# Tuning an antibody Fv against yeast LST7

The target is LST7 from Saccharomyces cerevisiae: MSSTVISLAHFCDKHGPRIISVTQSAEKGTLGEELLVPDYPTESYCESCLLQFPEESTRSMRCFIEDVPFITTQYSSIRYQLLNSIIKRAFSEETMIYDNMPFIFFDDLRGLNLVIGFKLYDENARGNERRYCFILTVDSRSHDDSMKMLSEHWNFIIGGFDKMIAYIKNIHKSEFLGKNKTVENNLETLNNNAFIGSYLRANKSKFGRNLVSLTDDKFLFVRIHKWNSFLLHTVMNENKLP

The starting Fv, numbered sequentially along each chain: VH: QVELVQSGAEVKKPGESLKISCKGSGYSFTNYWIGWVRQAPGKGLEWMGIIYPGDSDTRYSPSFQGQVTISADKSISTAYLQWSSLKASDTAMYYCARSEYDYVPFDYWGQGTLVTVSS VL: DIALTQPASVSGSPGQSITISCTGTSSDVGGYNYVSWYQQHPGKAPKLMIYEVSNRPSGVSNRFSGSKSGNTASLTISGLQAEDEADYYCSSYTSSNTLVVFGGGTKLTVL

A model of the two together, with the target as the first chain:
């Protein structure tokens, strides 16, 4: 099992901080089936929490880079409690601004974590926005060794997360502007009648949407998987990560 | 007004079953968690577990896992705490309380249900 | 599980300020900003006074304030009044398997 992982997490209206996806490497010859089966039923997840691949029955994805397997799943019994602790710390951090500003935290339990938060508009969410973050986790016993690795790869990791976040924000902005231009025009045409606007808003679904729905990109998590696998592979090869 | 009304006090013998209730009103019952908290006589508060009535997602403290059952009937806006076989050590005040998320504090509390288990 | 550590009792005179401490670990109070304080009068249910370390719910007097430094959270009551005499509990999210842990409670006596 890789000691270095990349996670995507969000803040769920129902559940608070939740992992959406975890990308990690496996040893050559490891059967993906040991890492691909969720330890707990995904039908209990709300839509906003769900990892969604184009094939409805698919809950995980695997690729190979130079014969090293990289696997993305939503849940692993071995790492879930650790990762759940990490995201709850990350979303409680006062310095997270959700404007692509990175921050780090380290302790003996959680290892070294590099976090970049971002927001997307979602009219179905409380406050009309959803909070997300990408997290690089280095599970090492040595703070100094982990910080050395991070400092050597800082610009690469941050640039990699920034590129994926920019992609997500851009296709979300295009989808949002297309849909909400019509809604804004209707409200203006109705002479700013607050009751009619409130009625329309009250009749909308209260379910939070996942990233696929927010971006209208059914391959979004395939793209995230491949990009995070590339980032991990590069960092592991250049620095011999544990 | 948000209100949680619990069922009345219970006097039981060891080995008996019991189900106590907590009825929520004045808010969207299915959009909030309901938690249960135990307070033994003269003792502090103990977190037992929570349920999200909208989909029955239920979480237990490790100390209470397998000891009690937490459930809800969203059609009557009621949550339940249930024992299959009471012990004398179950003698306590039991509170239900509401929270917005599964990790945040309880903002509204029921009045409590006193359960006394003695032979 | 180990409860958060609070003093068993604290006392003060009307008009004074008092502080109640709540000490945990890096796995709860030190690691998260999800510390809360409850007031419980005898025979009554607890009432939420502070959440997320320092926030007051609507209807809670500004005489109650919260803070945190390292692994220790503090509840401060200024302008102490007779009706403040009660038990006070802190609570925190925890990364252990319990999810939420309470402190042992502090009895505040107003002299």
């Amino acid at each position: 099992m890789s000691s270095t992982v990349i996670s995507l997490a969000h803040f769920c209206d129902k559940h608070g901080p939740r992992i959406i996806s975890v990308t990690q490497s496996a040893e050559k010859g490891t059967l993906g089936e040991e890492l691909l089966v969720p330890d707990y039923p995904t039908e209990s997840y709300c839509e906003s929490c769900l990892l969604q691949f184009p094939e409805e029955s698919t809950r995980s994805m695997r690729c190979f880079i130079e014969d090293v397997p990289f696997i993305t799943t939503q849940y692993s019994s071995i790492r879930y409690q650790l990762l759940n602790s990490i995201i709850k710390r990350a979303f409680s951090e006062e310095t997270m601004i959700y404007d692509n500003m990175p921050f780090i935290f380290f302790d003996d339990l959680r290892g070294l974590n590099l976090v970049i938060g971002f927001k997307l508009y979602d009219e179905n969410a409380r406050g009309n926005e959803r909070r997300y973050c990408f997290i690089l986790t280095v599970d090492s016993r040595s703070h100094d060794d982990s910080m050395k690795m991070l400092s050597e790869h800082w610009n690469f990791i941050i640039g990699g997360f920034d590129k994926m976040i920019a992609y997500i924000k851009n296709i979300h902005k295009s989808e949002f502007l297309g849909k909400n231009k019509t809604v804004e025009n209707n409200l203006e045409t109705l002479n700013n009648n607050a009751f009619i606007g409130s009625y329309l808003r009250a009749n909308k679904s209260k379910f939070g949407r996942n990233l696929v729905s927010l971006t209208d990109d059914k391959f979004l998590f395939v793209r995230i998987h491949k990009w995070n696998s590339f980032l991990l592979h590069t960092v592991m090869n250049e620095n011999k990560l544990p | 007004q948000v209100e949680l009304v619990q069922s009345g006090a219970e006097v039981k013998k060891p080995g008996e079953s019991l189900k106590i209730s907590c009825k929520g009103s004045g808010y969207s019952f299915t959009n909030y968690w309901i938690g249960w908290v135990r307070q033994a006589p003269g003792k502090g508060l103990e977190w037992m577990g929570i349920i999200y009535p909208g989909d029955s997602d239920t979480r237990y403290s490790p100390s209470f896992q397998g000891q009690v059952t937490i459930s809800a009937d969203k059609s009557i806006s009621t949550a339940y705490l249930q024992w299959s076989s009471l012990k004398a050590s179950d003698t306590a005040m039991y509170y239900c309380a509401r929270s917005e998320y599964d990790y945040v504090p309880f903002d509204y509390w029921g009045q409590g249900t006193l359960v006394t288990v003695s032979s | 599980d180990i409860a958060l550590t609070q003093p068993a009792s604290v006392s003060g005179s009307p008009g004074q300020s008092i502080t109640i401490s709540c000490t945990g670990t890096s796995s709860d109070v030190g690691g998260y900003n999800y510390v809360s304080w409850y007031q419980q009068h005898p025979g009554k249910a607890p009432k939420l006074m502070i959440y997320e370390v320092s926030n007051r719910p609507s209807g809670v007097s500004n005489r109650f304030s919260g803070s945190k430094s390292g692994n220790t959270a503090s509840l401060t009551i200024s302008g102490l009044q007779a009706e403040d005499e009660a038990d006070y509990y802190c609570s925190s999210y925890t990364s252990s398997n319990t999810l939420v842990v309470f402190g042992g409670g502090t009895k505040l006596t107003v002299l």

Every structure and binding verdict here comes from computation rather than experiment.

## Mutant 1

The first substitutions are heavy-chain E100P+P105W, both in CDR-H3. The starting Fv, our initial template, has no reliable docking, so the old residues have no assignable contacts. The pair is predicted to leave the binder no stickier toward LST7. It remains just as poorly placed, and the template stays.

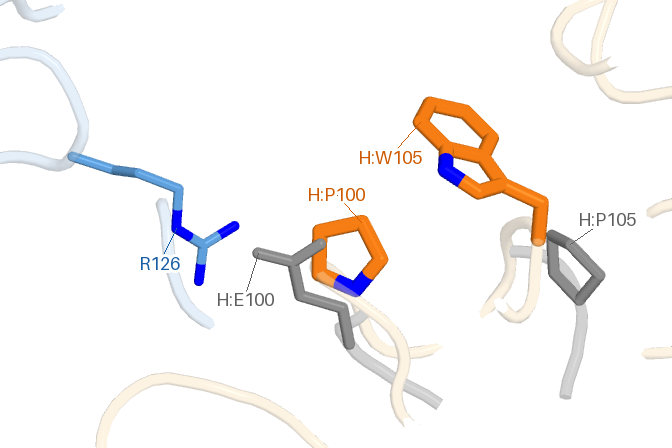
Heavy-chain E100P+P105W with target Arg126, showing old side chains in gray, new ones in orange and target residues in blue. In every panel, a dashed line is a polar contact in that particular model; some don't hold up in repeat predictions, and the text doesn't count them.

## Mutant 2

Heavy-chain N31D+E100T adds an acid to CDR-H1 and removes one from CDR-H3, neither at a known contact. If these go ahead, the template is expected only to be matched. The docking is still uncertain, and neither is kept.

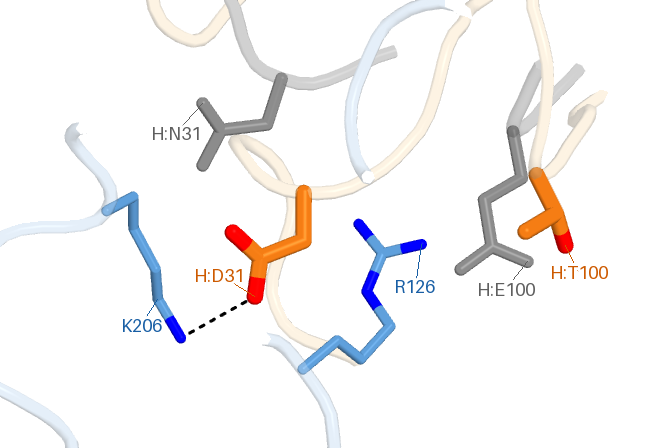
Heavy-chain N31D+E100T with target Arg126 and Lys206.

## Mutant 3

Heavy-chain D102E lengthens a CDR-H3 acid, while light-chain G31T+S95D alters CDR-L1 and CDR-L3. Following these substitutions, the Fv is predicted to bind more tightly, and it becomes the template. Neither version docks convincingly, so contacts cannot explain the gain.

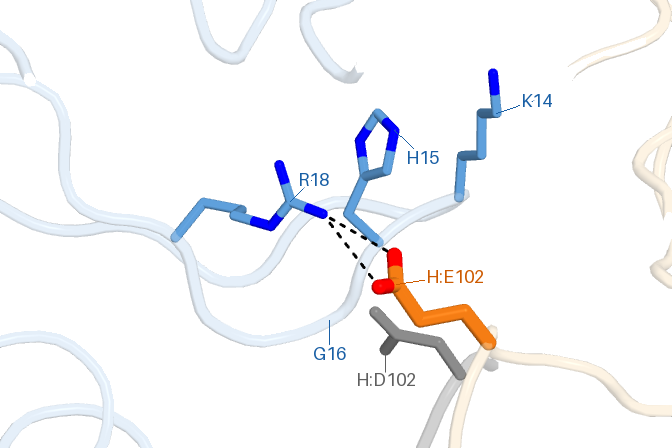
Heavy-chain D102E with target Lys14, His15, Gly16 and Arg18.

## Mutant 4

Heavy-chain S28R+Y108P puts a positive charge in CDR-H1 and a proline at the end of CDR-H3, again with no established contacts to lose. Bearing both, the Fv binds with about the same predicted strength. Its placement stays unresolved, and the template is unchanged.

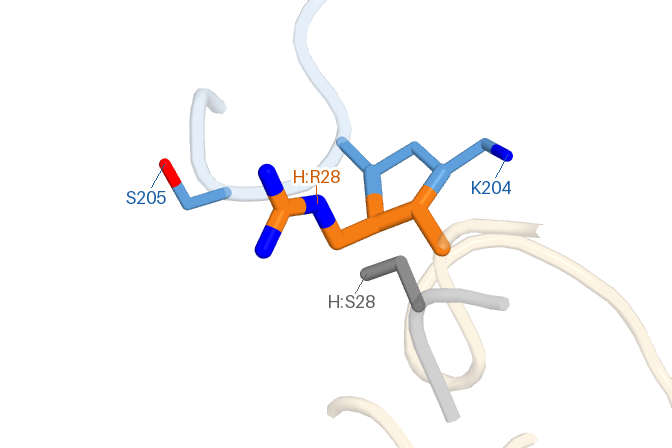
Heavy-chain S28R with target Lys204 and Ser205.

## Mutant 5

Heavy-chain N31D now comes alone, swapping a CDR-H1 amide for a similarly sized acid. As a result, predicted affinity probably decreases, and the substitution is dropped. There is no trustworthy structure to say why.

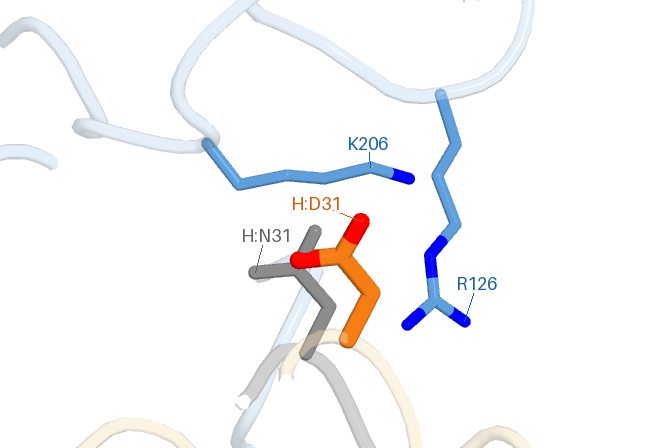
Heavy-chain N31D with target Arg126 and Lys206.

## Mutant 6

Heavy-chain S99Q+E100P+Y103F reworks CDR-H3, whose partners are so far undefined. Under these substitutions, computed affinity moves sharply upward, giving a new template.

The Fv now has a credible pose. The heavy-chain Pro100 backbone hydrogen-bonds to target Arg126, heavy-chain Phe103 grazes target Arg18, and heavy-chain Gln99 has no persistent partner. Such sparse contact suggests a benefit from loop shape. Proline restricts the backbone, but E100P also appears in mutant 1 without a gain, so credit belongs to the combination.

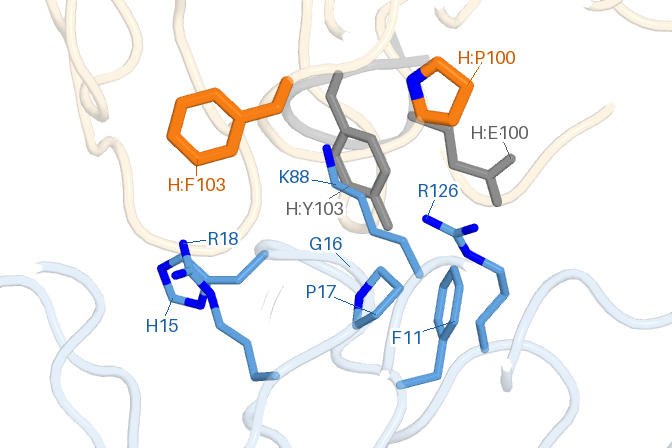
Heavy-chain E100P+Y103F with target residues including Pro17, Arg18, Lys88 and Arg126.

## Mutant 7

Heavy-chain S28R+N31D is combined with light-chain N55K in CDR-L2. Of the old residues, only heavy-chain Asn31 engages LST7, through a backbone hydrogen bond to Arg126. The set probably renders the modelled binder less sticky, and is not kept.

The pose shifts, though heavy-chain Asp31 retains that bond. Heavy-chain Arg28 hydrogen-bonds to the backbones of target Asn124 and Arg201, but sits near the positive charges of target Arg201 and Lys204. Heavy-chain Tyr101 also leaves target His15 and Pro17. Repulsion and lost packing may outweigh the new bonds, and mutant 5 casts some suspicion on N31D too.

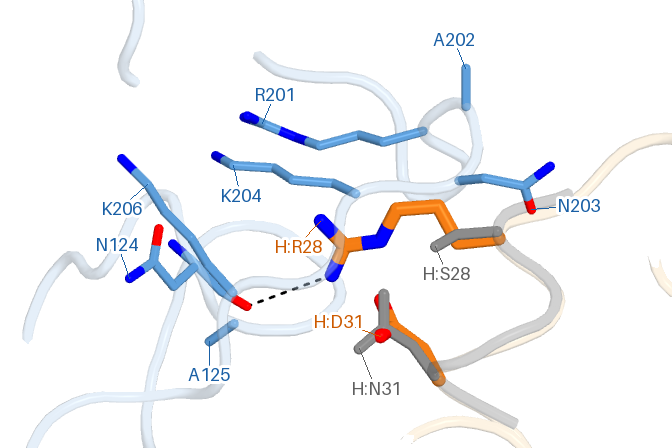
Heavy-chain S28R+N31D with target Asn124, Arg201, Lys204 and Lys206, the old binder overlaid on the new pose.

## Mutant 8

Heavy-chain S28R+V104G plus light-chain N55K replaces residues that have no lasting contact with LST7. If these go ahead, the template is predicted to be far outperformed, so this mutant takes its place.

Heavy-chain Arg28 only brushes target Ser205, and the other new residues find no steady partner. However, the pose shifts, and heavy-chain Phe103 now lies against target Pro17 and Lys88. Glycine may let CDR-H3 bend to seat that ring, although V104G is never tested alone. Heavy-chain Tyr101 loses the same packing as in mutant 7, so that loss is not decisive by itself.

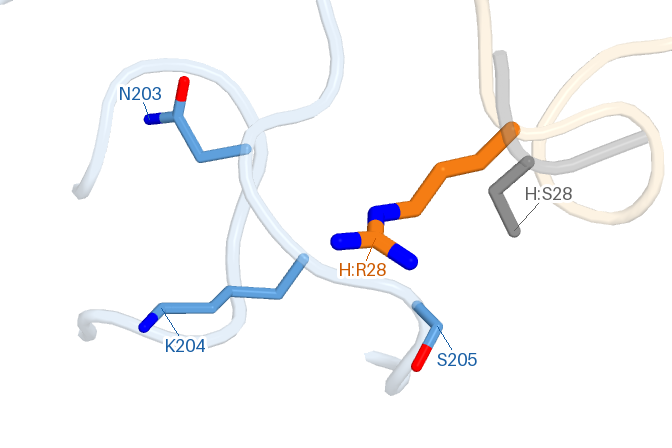
Heavy-chain S28R with target Asn203, Lys204 and Ser205, the old binder overlaid on the new pose.

## Mutant 9

Next comes heavy-chain R28Q+N31W+Y52D with light-chain Y93D. In the template, heavy-chain Arg28 skims target Ser205, heavy-chain Asn31 bonds to target Arg126, and heavy-chain Tyr52 in CDR-H2 rests against target Lys14 and Phe207. Light-chain Tyr93 in CDR-L3 leans on target Lys88. Following these substitutions, the Fv is expected to bind far less tightly, and the template stays.

The new aspartates form salt bridges with those lysines, heavy-chain Trp31 spreads over target residues 201–206, and heavy-chain Gln28 grazes target Asn203. Yet heavy-chain Asp57 loses its own bridge to target Lys14. Lysine has a long hydrocarbon stem, and these lysines may prefer aromatic cover to another acid, though no single substitution can be blamed.

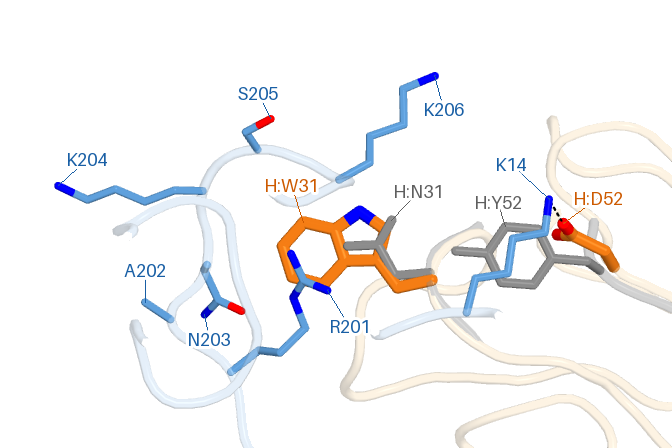
Heavy-chain N31W+Y52D with target Lys14 and Arg201 through Lys206.

## Mutant 10

Heavy-chain Y101W joins light-chain Y32N+Y34M+Y51W. Heavy-chain Tyr101 sits against target Phe11 and Gly16. Light-chain Tyr32 and Tyr34 in CDR-L1 cover the target helix at Ser85, Lys88, Arg89 and Ser92, hydrogen-bonding to Ser85 and the Lys88 backbone. Light-chain Tyr51, in the framework, has no regular contact. Bearing these substitutions, the Fv is predicted to bind less strongly, and is set aside.

Heavy-chain Trp101 keeps the same partners, while light-chain Trp51 gains none. Light-chain Asn32 and Met34 lose the hydrogen bonds and much of the helix packing, and the shifted pose lifts heavy-chain Phe103 off target Pro17 and Lys88. Stripping aromatic rings from the helix is a plausible cause.

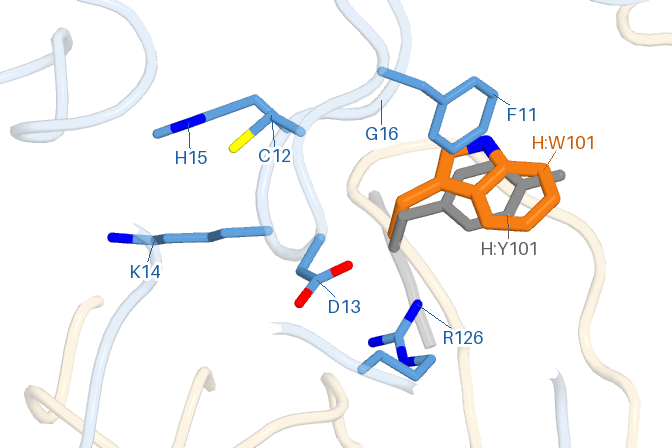
Heavy-chain Y101W with target Phe11 through Gly16 and Arg126.

## Mutant 11

Heavy-chain N31S+P105W+Y108P comes with light-chain K55R+N97D. Among these positions only heavy-chain Asn31 holds the target, by its backbone bond to Arg126. As a result of the set, predicted affinity increases slightly, and all five are carried forward.

Heavy-chain Ser31 preserves that bond, which needs no particular side chain, and the others make no sustained contact. The contacts do not explain this small gain.

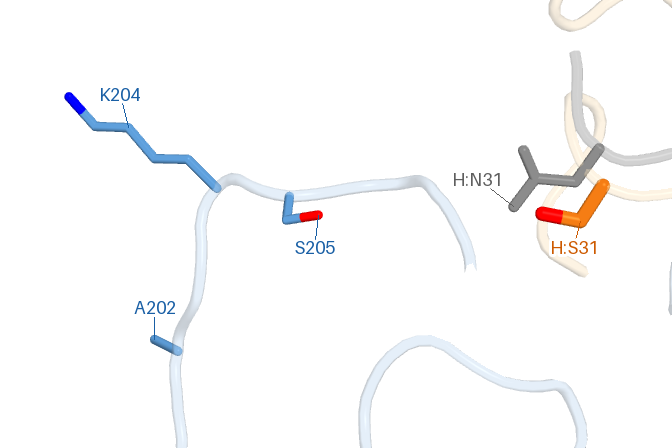
Heavy-chain N31S with target Ala202, Lys204 and Ser205.

## Mutant 12

Heavy-chain P100T replaces the proline whose backbone bonds to target Arg126. Under this substitution, computed affinity hardly moves, and the template stays.

Threonine makes the same bond, so proline seems dispensable in this loop as it now stands. Heavy-chain Glu102 loses its salt bridge to target Arg18, perhaps offset by heavy-chain Arg59 no longer sitting near that same positive charge.

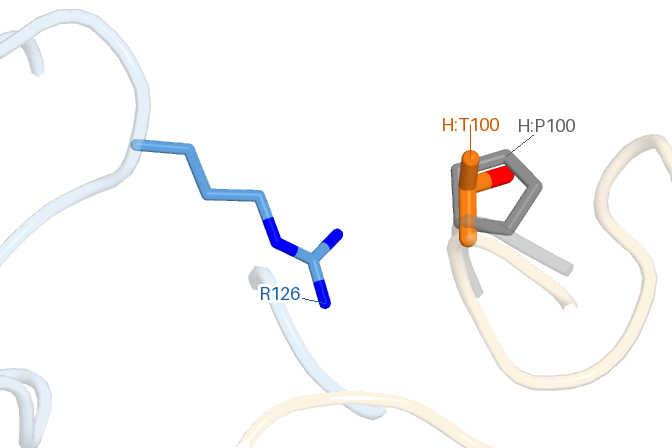
Heavy-chain P100T with target Arg126.

## Mutant 13

Heavy-chain S31D+Y32F is paired with light-chain R55K. Both old heavy-chain residues hydrogen-bond to target Arg126, and the tyrosine also packs against it; light-chain Arg55 has no stable partner. The set renders the binder about as sticky as before in the prediction, and is not adopted.

Heavy-chain Phe32 keeps the packing but loses the hydrogen bond, while heavy-chain Asp31 keeps its backbone bond and adds a salt bridge to target Lys206. These effects may cancel, or each may be small.

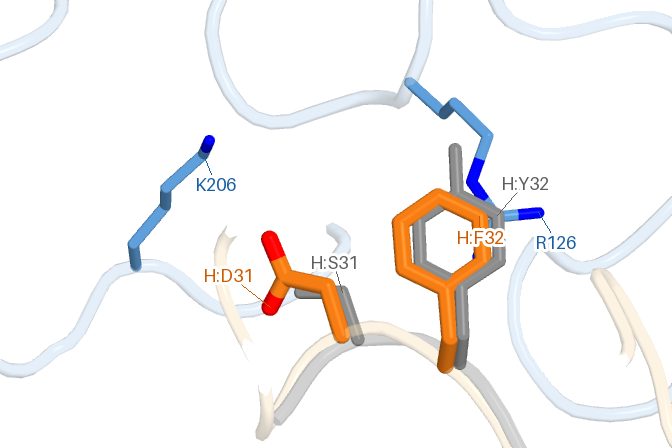
Heavy-chain S31D+Y32F with target Arg126 and Lys206.

## Mutant 14

Heavy-chain D57S changes the CDR-H2 acid that bridges to target Lys14, and light-chain Y32W enlarges the ring lying over target Ser85, Lys88 and Arg89. If both go ahead, the template is predicted to remain by far the better binder, so it stays.

Heavy-chain Ser57 offers target Lys14 only a hydrogen bond. Light-chain Trp32 loses the bond to target Ser85 and the packing against Arg89, while heavy-chain Glu102 lets go of target His15 and Arg18. Weakening the hold on both loop and helix probably explains the drop, but their shares cannot be separated.

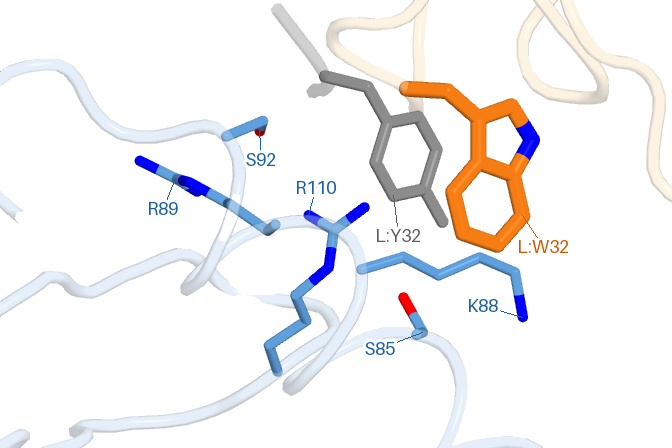
Light-chain Y32W with target Ser85, Lys88, Arg89, Ser92 and Arg110.

## Mutant 15

Heavy-chain R28S+S31D accompanies light-chain R55Y. Heavy-chain Arg28 rests on target Lys206, heavy-chain Ser31 bonds to target Arg126, and light-chain Arg55 has no steady partner. Following the substitutions, the Fv is expected to bind about as tightly as the template, which is retained.

Target Lys206 now takes a hydrogen bond from heavy-chain Ser28 and a salt bridge from heavy-chain Asp31, while light-chain Tyr55 stays uninvolved. As in mutant 13, pairing with this lysine brings no evident gain, perhaps because water already solvates it well.

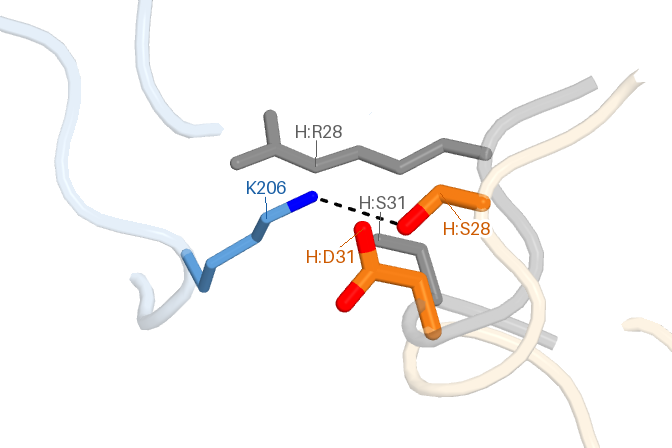
Heavy-chain R28S+S31D with target Lys206.

## What LST7 wants from a binder

The best design overall is mutant 11, predicted to bind far better than the start: VH: QVELVQSGAEVKKPGESLKISCKGSGYRFTSYWIGWVRQAPGKGLEWMGIIYPGDSDTRYSPSFQGQVTISADKSISTAYLQWSSLKASDTAMYYCARQPYEFGWFDPWGQGTLVTVSS VL: DIALTQPASVSGSPGQSITISCTGTSSDVGTYNYVSWYQQHPGKAPKLMIYEVSRRPSGVSNRFSGSKSGNTASLTISGLQAEDEADYYCSSYTDSDTLVVFGGGTKLTVL

It carries heavy-chain S28R+N31S+S99Q+E100P+D102E+Y103F+V104G+P105W+Y108P and light-chain G31T+N55R+S95D+N97D.

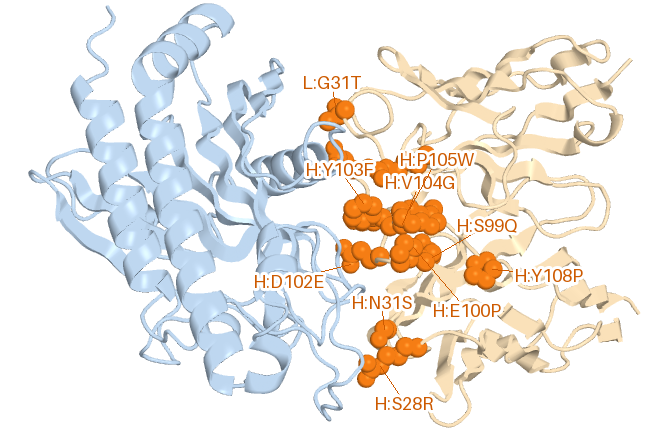
The final complex, with LST7 pale blue, the binder pale orange and side chains that differ from the start as orange spheres.

The predictions favor surrounding target Lys14 with both rings and acids: heavy-chain Trp33 and Tyr52 for packing, and heavy-chain Asp55 and Asp57 for charge. On the helix around target Lys88, they favor light-chain Tyr32, Tyr34 and Tyr93. In CDR-H3, heavy-chain Tyr101, Glu102 and Phe103 meet the target stretch from Phe11 to Arg18. Both large gains include substitutions in this CDR, suggesting that its shape matters too.

Heavy-chain positions 31 and 100 hold target Arg126 through their backbones and accept more than one side chain. Heavy-chain 28 and light-chain 55 also look permissive in the final template. The predictions argue against combinations that trade the interface tyrosines for acids or other nonaromatic residues, or that remove heavy-chain Asp57 while enlarging light-chain Tyr32. Although this surface is rich in positive charge, extra salt bridges do not reliably improve predicted binding.